The target is a DUF4258 domain-containing protein from Myxococcales, possibly just one domain of it.

Target sequence: MKEPFDRNEAKKLVLKILNEGLTVFSRHAEEELAKDDLTTVDATNVLRAGKITEPAELERDTWRYRVHTERMVVVVSFVSESKLRIVTAWRKKK

Starting nanobody, numbered sequentially along the chain: QVQLVEYGGGSVQAGGYLRLSCVASGSVSSISVMGWYRQAPGKERELVASIHRLGLIMYADSVKGRFTISRDNAKNTVYLQMNSLKPEDTAVYYCAADLGDESGTTYWGQGTQVTVSS

Here is the predicted structure of the unmutated complex.
Amino acid sequence: MKEPFDRNEAKKLVLKILNEGLTVFSRHAEEELAKDDLTTVDATNVLRAGKITEPAELERDTWRYRVHTERMVVVVSFVSESKLRIVTAWRKKK
Amino acid sequence: QVQLVEYGGGSVQAGGYLRLSCVASGSVSSISVMGWYRQAPGKERELVASIHRLGLIMYADSVKGRFTISRDNAKNTVYLQMNSLKPEDTAVYYCAADLGDESGTTYWGQGTQVTVSS
């Protein structure tokens, strides 16, 4: 399938990659997690439990998908059908 | 720019153990994730275990509880301790390193054969 994926396709692929593939973190994502006292485990938990409720966004020739829980957002891109990259993450404001 | 060399493969009886190591050289500070993949004859290469720079560890379901991945940052070396080996673990094992940048580049070792006899 070709990008952009709809929300259901994207979530299914995230879950598949979390189970069978590789998740990598950008240096920016690592820095943003540290600023919010969050770990890489917190980010992967959001990917597993969260929802994609918005259309994909194209930035610098890559499609980005926001995965939400009530407290956090994690932004991902797909490197391939077996590898995803965590682009950034943050705690939501109240 | 990253070179990976695997050590420790060999033949062992079922129920035995082996320890693989992978030594990284070159631009090693840029590595975000290192891991082990394996490929049995006629099968696709599959992820076995990975370890992130920040400590996140992942295992394939088929090896959980039997294999342990670890690393020694001072030596730029990643290890795979393989316990309770089964004939189905027979494969060529490859070390891999990923930078985590937008290029998506993966560096591969040459592979080391693991053979488990029943």
């Amino acid at each position: 399938m070709k990008e952009p994926f709809d929300r259901n396709e994207a979530k299914k692929l995230v879950l598949k990659i979390l189970n069978e593939g590789l998740t990598v973190f950008s240096r920016h994502a690592e820095e943003e997690l540290a600023k919010d006292d969050l770990t890489t485990v917190d980010a992967t938990n959001v990917l597993r439990a969260g929802k994609i409720t918005e259309p994909a966004e194209l930035e610098r020739d890559t499609w980005r998908y926001r995965v939400h829980t009530e407290r956090m957002v994690v932004v991902v891109s797909f490197v391939s059908e077996s590898k995803l990259r965590i682009v950034t993450a943050w705690r939501k404001k109240k | 720019q990253v070179q990976l060399v695997e050590y420790g493969g060999g033949s062992v009886q079922a129920g035995g153990y082996l320890r693989l190591s992978c030594v990284a050289s070159g631009s090693v500070s840029s590595i975000s994730v290192m891991g082990w993949y394996r490929q049995a004859p006629g099968k696709e290469r599959e992820l076995v275990a990975s370890i992130h720079r920040l400590g996140l560890i992942m295992y394939a379901d088929s090896v959980k509880g039997r294999f342990t991945i670890s690393r020694d940052n001072a030596k730029n070396t990643v290890y795979l301790q393989m316990n309770s080996l089964k004939p189905e673990d027979t494969a060529v094992y490859y070390c891999a390193a990923d930078l985590g940048d937008e290029s998506g580049t993966t560096y591969w070792g040459q592979g080391t054969q693991v053979t488990v006899s029943s």

All structures and effects described here come from computation, and none has been measured.

S32H+M58W is expected to be a much weaker binder than the template, the best design so far and at this point the starting nanobody. S32 in CDR1 only grazes target F25 and E30, and M58 in CDR2 only grazes target L18. Both replacements are bulkier, but the mutant cannot be placed reliably on the target, so its contacts offer no explanation.

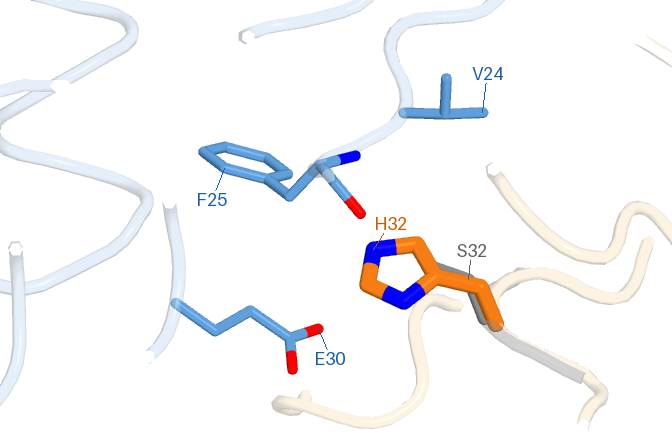
S32H near target V24, F25 and E30, with the old side chain in gray, the new one in orange and target residues in blue. Dashes in these pictures mark polar contacts in a single prediction; the text counts only contacts that most of the models share.

S32H+L54I also has far lower predicted affinity. L54 in CDR2 rests against target E30 and T40, and isoleucine keeps its size while moving the branch closer to the backbone. The binding mode is again uncertain, and the shared H32 becomes a suspect.

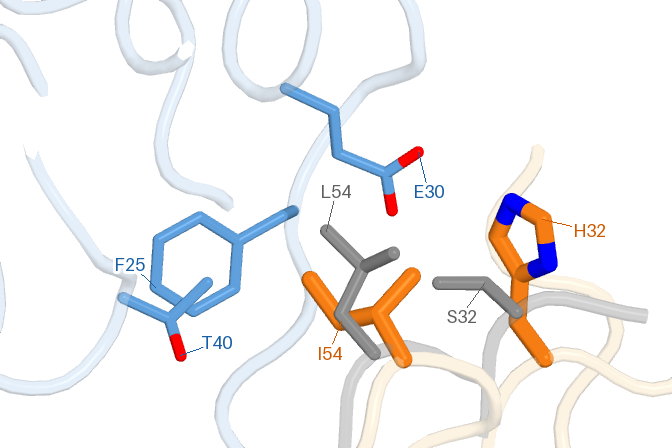
S32H+L54I with target F25, E30 and T40.

S32H+L56G underperforms heavily in silico. Glycine removes the CDR2 side chain that lies against target F25 and T40. With H32 present as well and no dependable model of the complex, the loss cannot be assigned to that missing side chain.

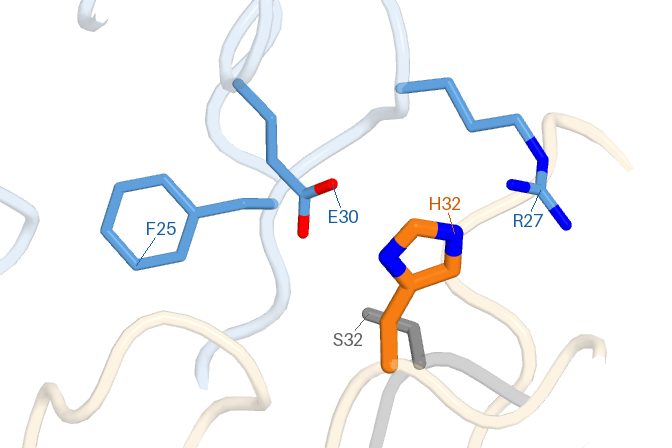
S32H beside target F25, R27 and E30.

L54R+L56M leaves predicted affinity about level. R54 keeps the contact with target T40 and forms a salt bridge with target E30, while the longer M56 reaches target V41 and T44 as well as F25 and T40. Binder R53 already pairs with E30 in the template, so a second positive charge may add little.

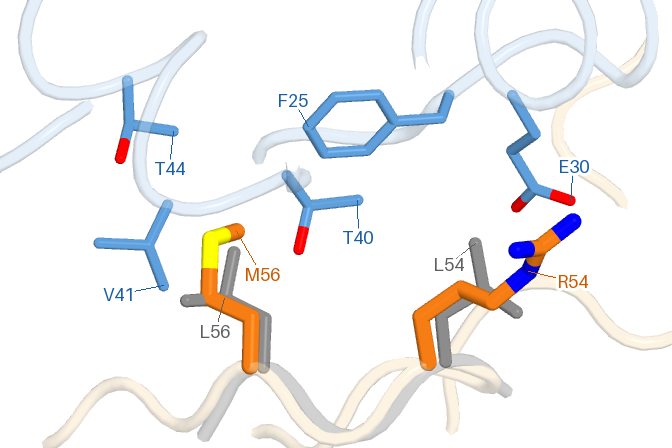
L54R+L56M among target F25, E30, T40, V41 and T44.

H52M+L56V is predicted to weaken binding sharply. In the template, H52 of CDR2 hydrogen-bonds to the backbone of target T23 and leans on target F25. Methionine cannot make the same bond, and valine shortens the reach of position 56. Either could matter, as the mutant's placement is unresolved.

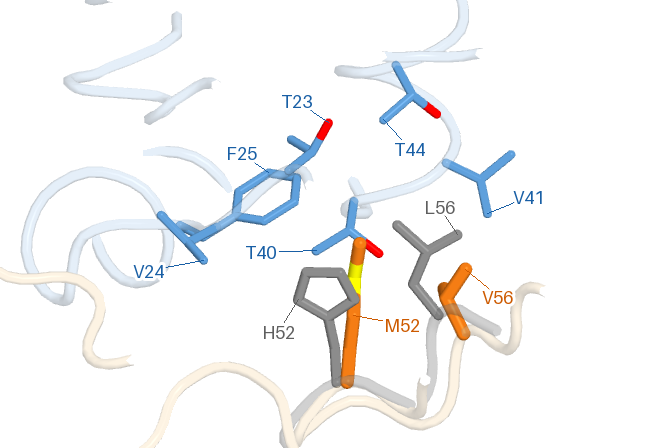
H52M+L56V with target T23, V24, F25, T40, V41 and T44.

L56M+D101E performs much like the template in silico. M56 again extends the leucine's contacts to target T44. In CDR3, D101 hardly meets target R85, whereas E101 hydrogen-bonds to it through the backbone. These additions bring no net benefit, and the starting design remains the template.

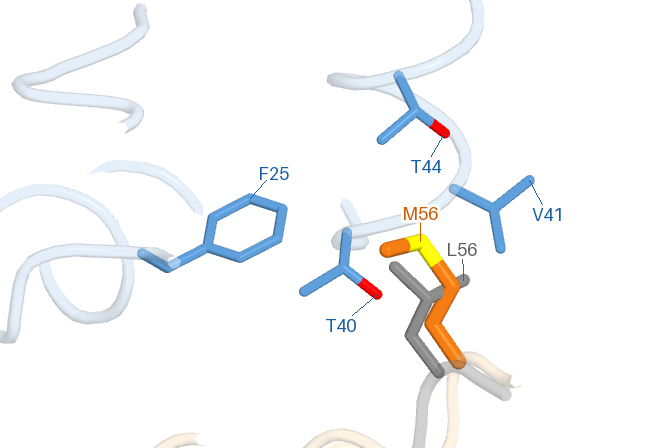
L56M facing target F25, T40, V41 and T44.

S29D+M58W is expected to be a stronger binder and becomes the template. S29 in CDR1 has no lasting target contact, but D29 makes a backbone hydrogen bond to target R27. Where methionine only brushed target L18, W58 hydrogen-bonds to the backbone of L18 and N19 and covers N19 and E20. Tryptophan offers both a broad ring and an NH donor, which plausibly suits this helix end, although the two mutations share the credit.

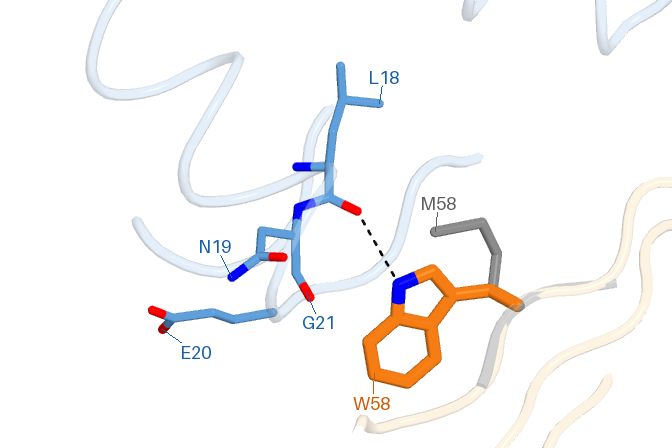
M58W next to target L18, N19, E20 and G21.

S32H+S103K lowers predicted affinity. In the new template, S32 hydrogen-bonds to the backbone of target F25. H32 keeps such a bond and presses against target V24 and F25, while K103 in CDR3, previously without a steady partner, just skims target V79. Elsewhere, binder D29, V33 and L56 lose their contacts with target R27, L22 and F25, respectively. The histidine ring may be accommodated only by displacing its neighbors.

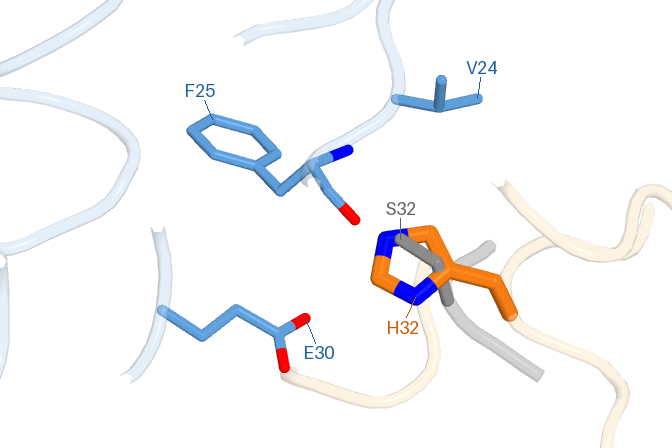
S32H alongside target V24, F25 and E30.

S32H+L56G, now on the S29D+M58W template, is predicted to weaken binding greatly. It replaces both the serine bonded to target F25 and the leucine touching target F25 and T40. No trustworthy binding mode emerges, so D29 and W58 do not rescue this pair.

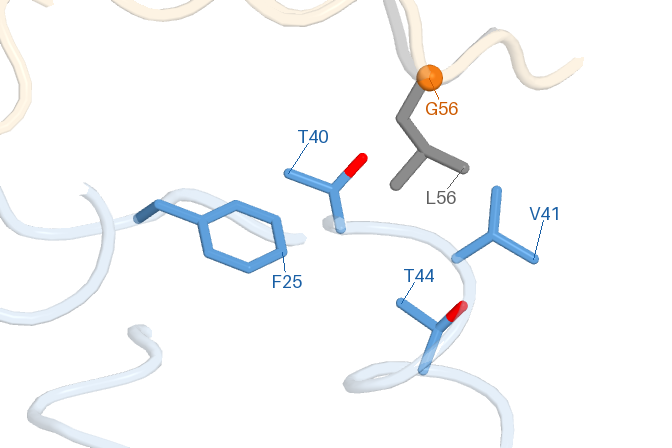
L56G with target F25, T40, V41 and T44, the mutant laid onto the earlier design's pose.

S32H+L54I on the same template is expected to be a far weaker binder. The model cannot say whether I54 keeps the leucine's contacts with target E30 and T40. Every H32 mutant has now lost ground, whatever its partner, which points toward the histidine without isolating it.

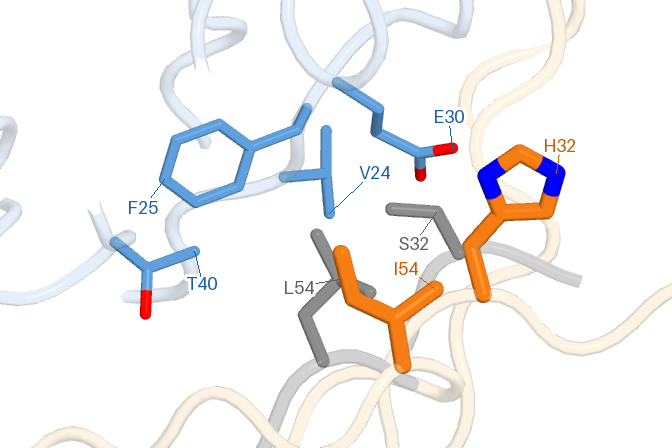
S32H+L54I near target V24, F25, E30 and T40.

I31Y+G100N has much lower predicted affinity. Position 31 in CDR1 finds no steady target contact with either side chain. G100 makes a backbone hydrogen bond to target R85, but N100 instead lies against target R27 and bonds to it backbone to backbone. Binder E102 also loses its salt bridge with target R64 and its contact with R85. Glycine may permit a CDR3 shape that asparagine disturbs.

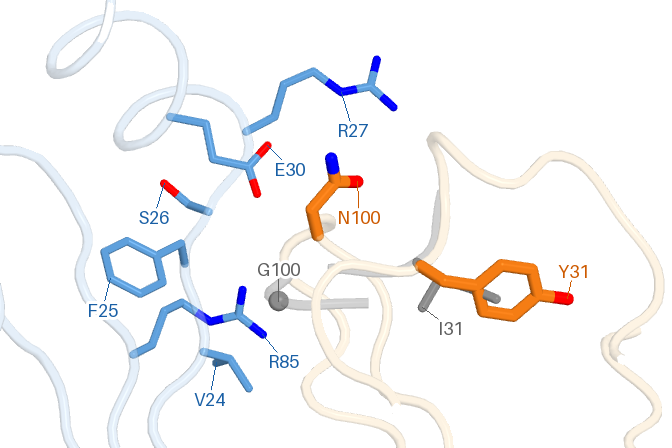
I31Y+G100N with target V24, F25, S26, R27, E30 and R85.

S32D+W58F underperforms by a wide margin in silico. D32 retains the bond to the backbone of target F25 but brings a negative charge close to target E30. F58 still touches target N19, yet without the ring NH it loses both backbone bonds, and the E20 contact goes too. Binder H52 also lets go of target T23, and binder D98 of target V24. Repulsion and lost hydrogen bonds are both plausible causes.

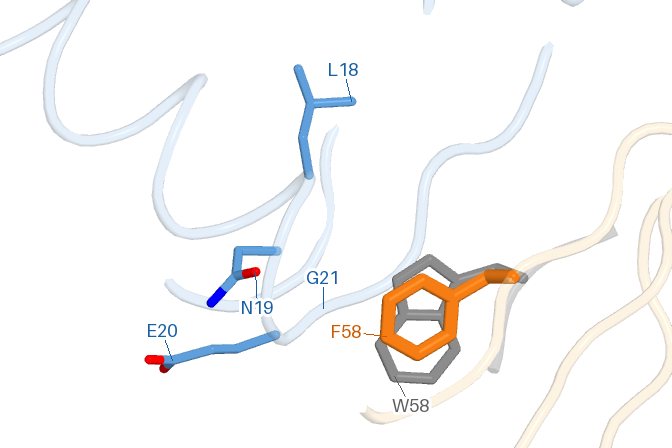
W58F beside target L18, N19, E20 and G21.

R53F+L56G is predicted to weaken binding severely. R53 in CDR2 forms a salt bridge with target E30, despite sitting near the positive target R27. Phenylalanine cannot pair with that charge, and glycine again strips position 56. The bridge may be the costly loss, but the complex is too uncertain to tell.

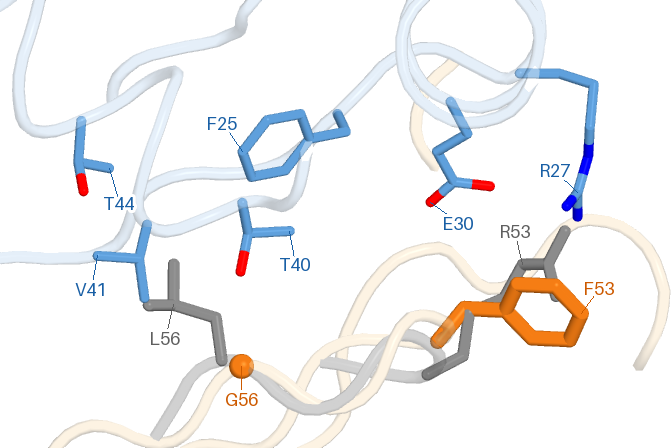
R53F+L56G with target F25, R27, E30, T40, V41 and T44.

L54I+L56G outperforms the template in silico and replaces it. I54 keeps the contacts with target E30 and T40, while G56 leaves target F25 and scarcely reaches T40. Binder W58 loses its hold on target N19, and binder E102 no longer rests on target R85. These contacts do not explain the gain. Since both mutations are tolerated here, their earlier losses probably owe more to their partners, S32H and R53F.

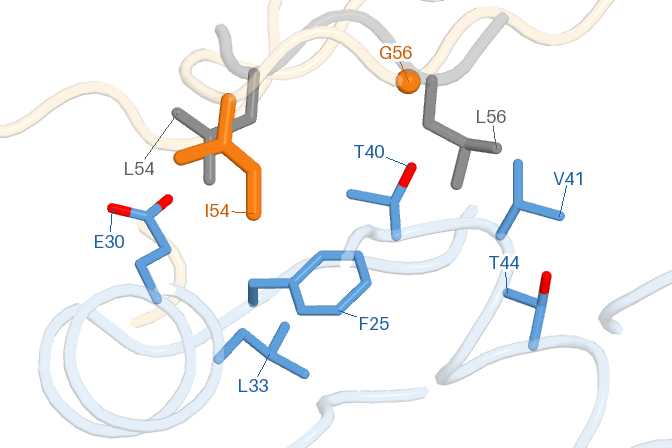
L54I+L56G amid target F25, E30, L33, T40, V41 and T44.

S32I+G56Y raises predicted affinity and is carried forward. I32 trades the serine's bond to target F25 for contact with target R27, and Y56 fills the space left by glycine, lying against target F25, T40 and T44. Binder H52 moves its backbone bond from target T23 to F25. Binder I54 gains target F25 and framework L47 gains target G21, while binder V33 and D98 lose target L22 and V24, respectively. Better burial of F25 may drive the gain, though neither mutation is tested alone.

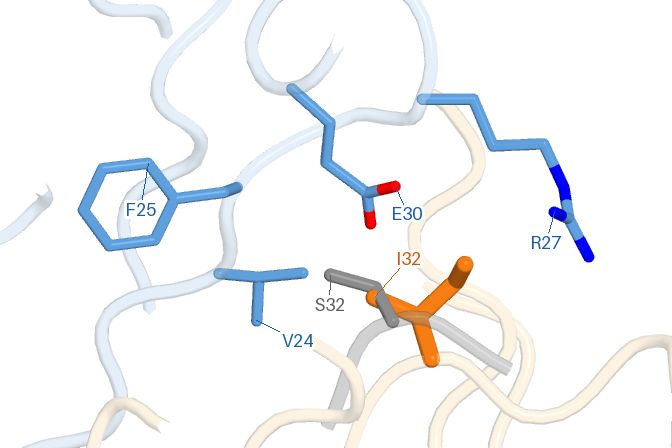
S32I near target V24, F25, R27 and E30.

H52N+I54L is expected to be a much weaker binder. In the template, H52 contacts target V24 and F25 and bonds to the F25 backbone, while I54 touches target F25, E30 and T40. The mutant has no reliable placement. Leucine served at position 54 in earlier templates, so losing the histidine ring is the likelier cause.

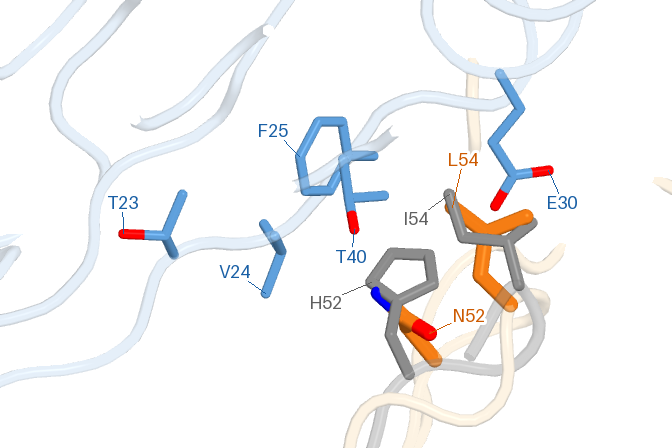
H52N+I54L with target T23, V24, F25, E30 and T40.

The best design overall carries S29D+S32I+L54I+L56Y+M58W. Its predicted affinity is far higher than that of the starting nanobody, and its interface is modelled with confidence.

Final sequence: QVQLVEYGGGSVQAGGYLRLSCVASGSVDSIIVMGWYRQAPGKERELVASIHRIGYIWYADSVKGRFTISRDNAKNTVYLQMNSLKPEDTAVYYCAADLGDESGTTYWGQGTQVTVSS

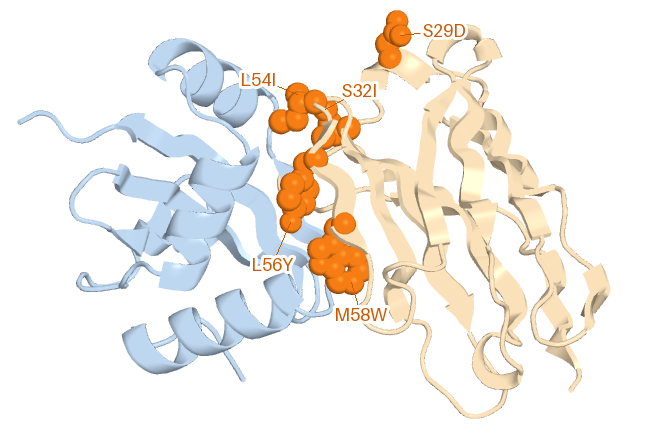
The final complex, with the target in pale blue, the binder in pale orange and side chains that differ from the start as orange spheres.

The predictions favor a binder whose CDR2 surrounds target F25 and the nearby helices. That means histidine at 52 to bond with the strand backbone, arginine at 53 to pair with target E30, isoleucine at 54 and tyrosine at 56 against target F25 and T40, although position 56 accepts a range of sizes. Tryptophan at 58 supplies a ring and a donor for target L18 to E20. In CDR1, D29 and a nonpolar I32 meet target R27, while V33 and framework L47 cover target V24, G21 and L22.

In CDR3, the favored designs keep acidic D98 and E102 opposite target K83 and R64, G100 bonded to target R85, and G104 and T106 bonded to K83. The changes to avoid, each seen only alongside another mutation, are histidine or aspartate at 32, methionine or asparagine at 52, phenylalanine at 53 or 58, and asparagine at 100.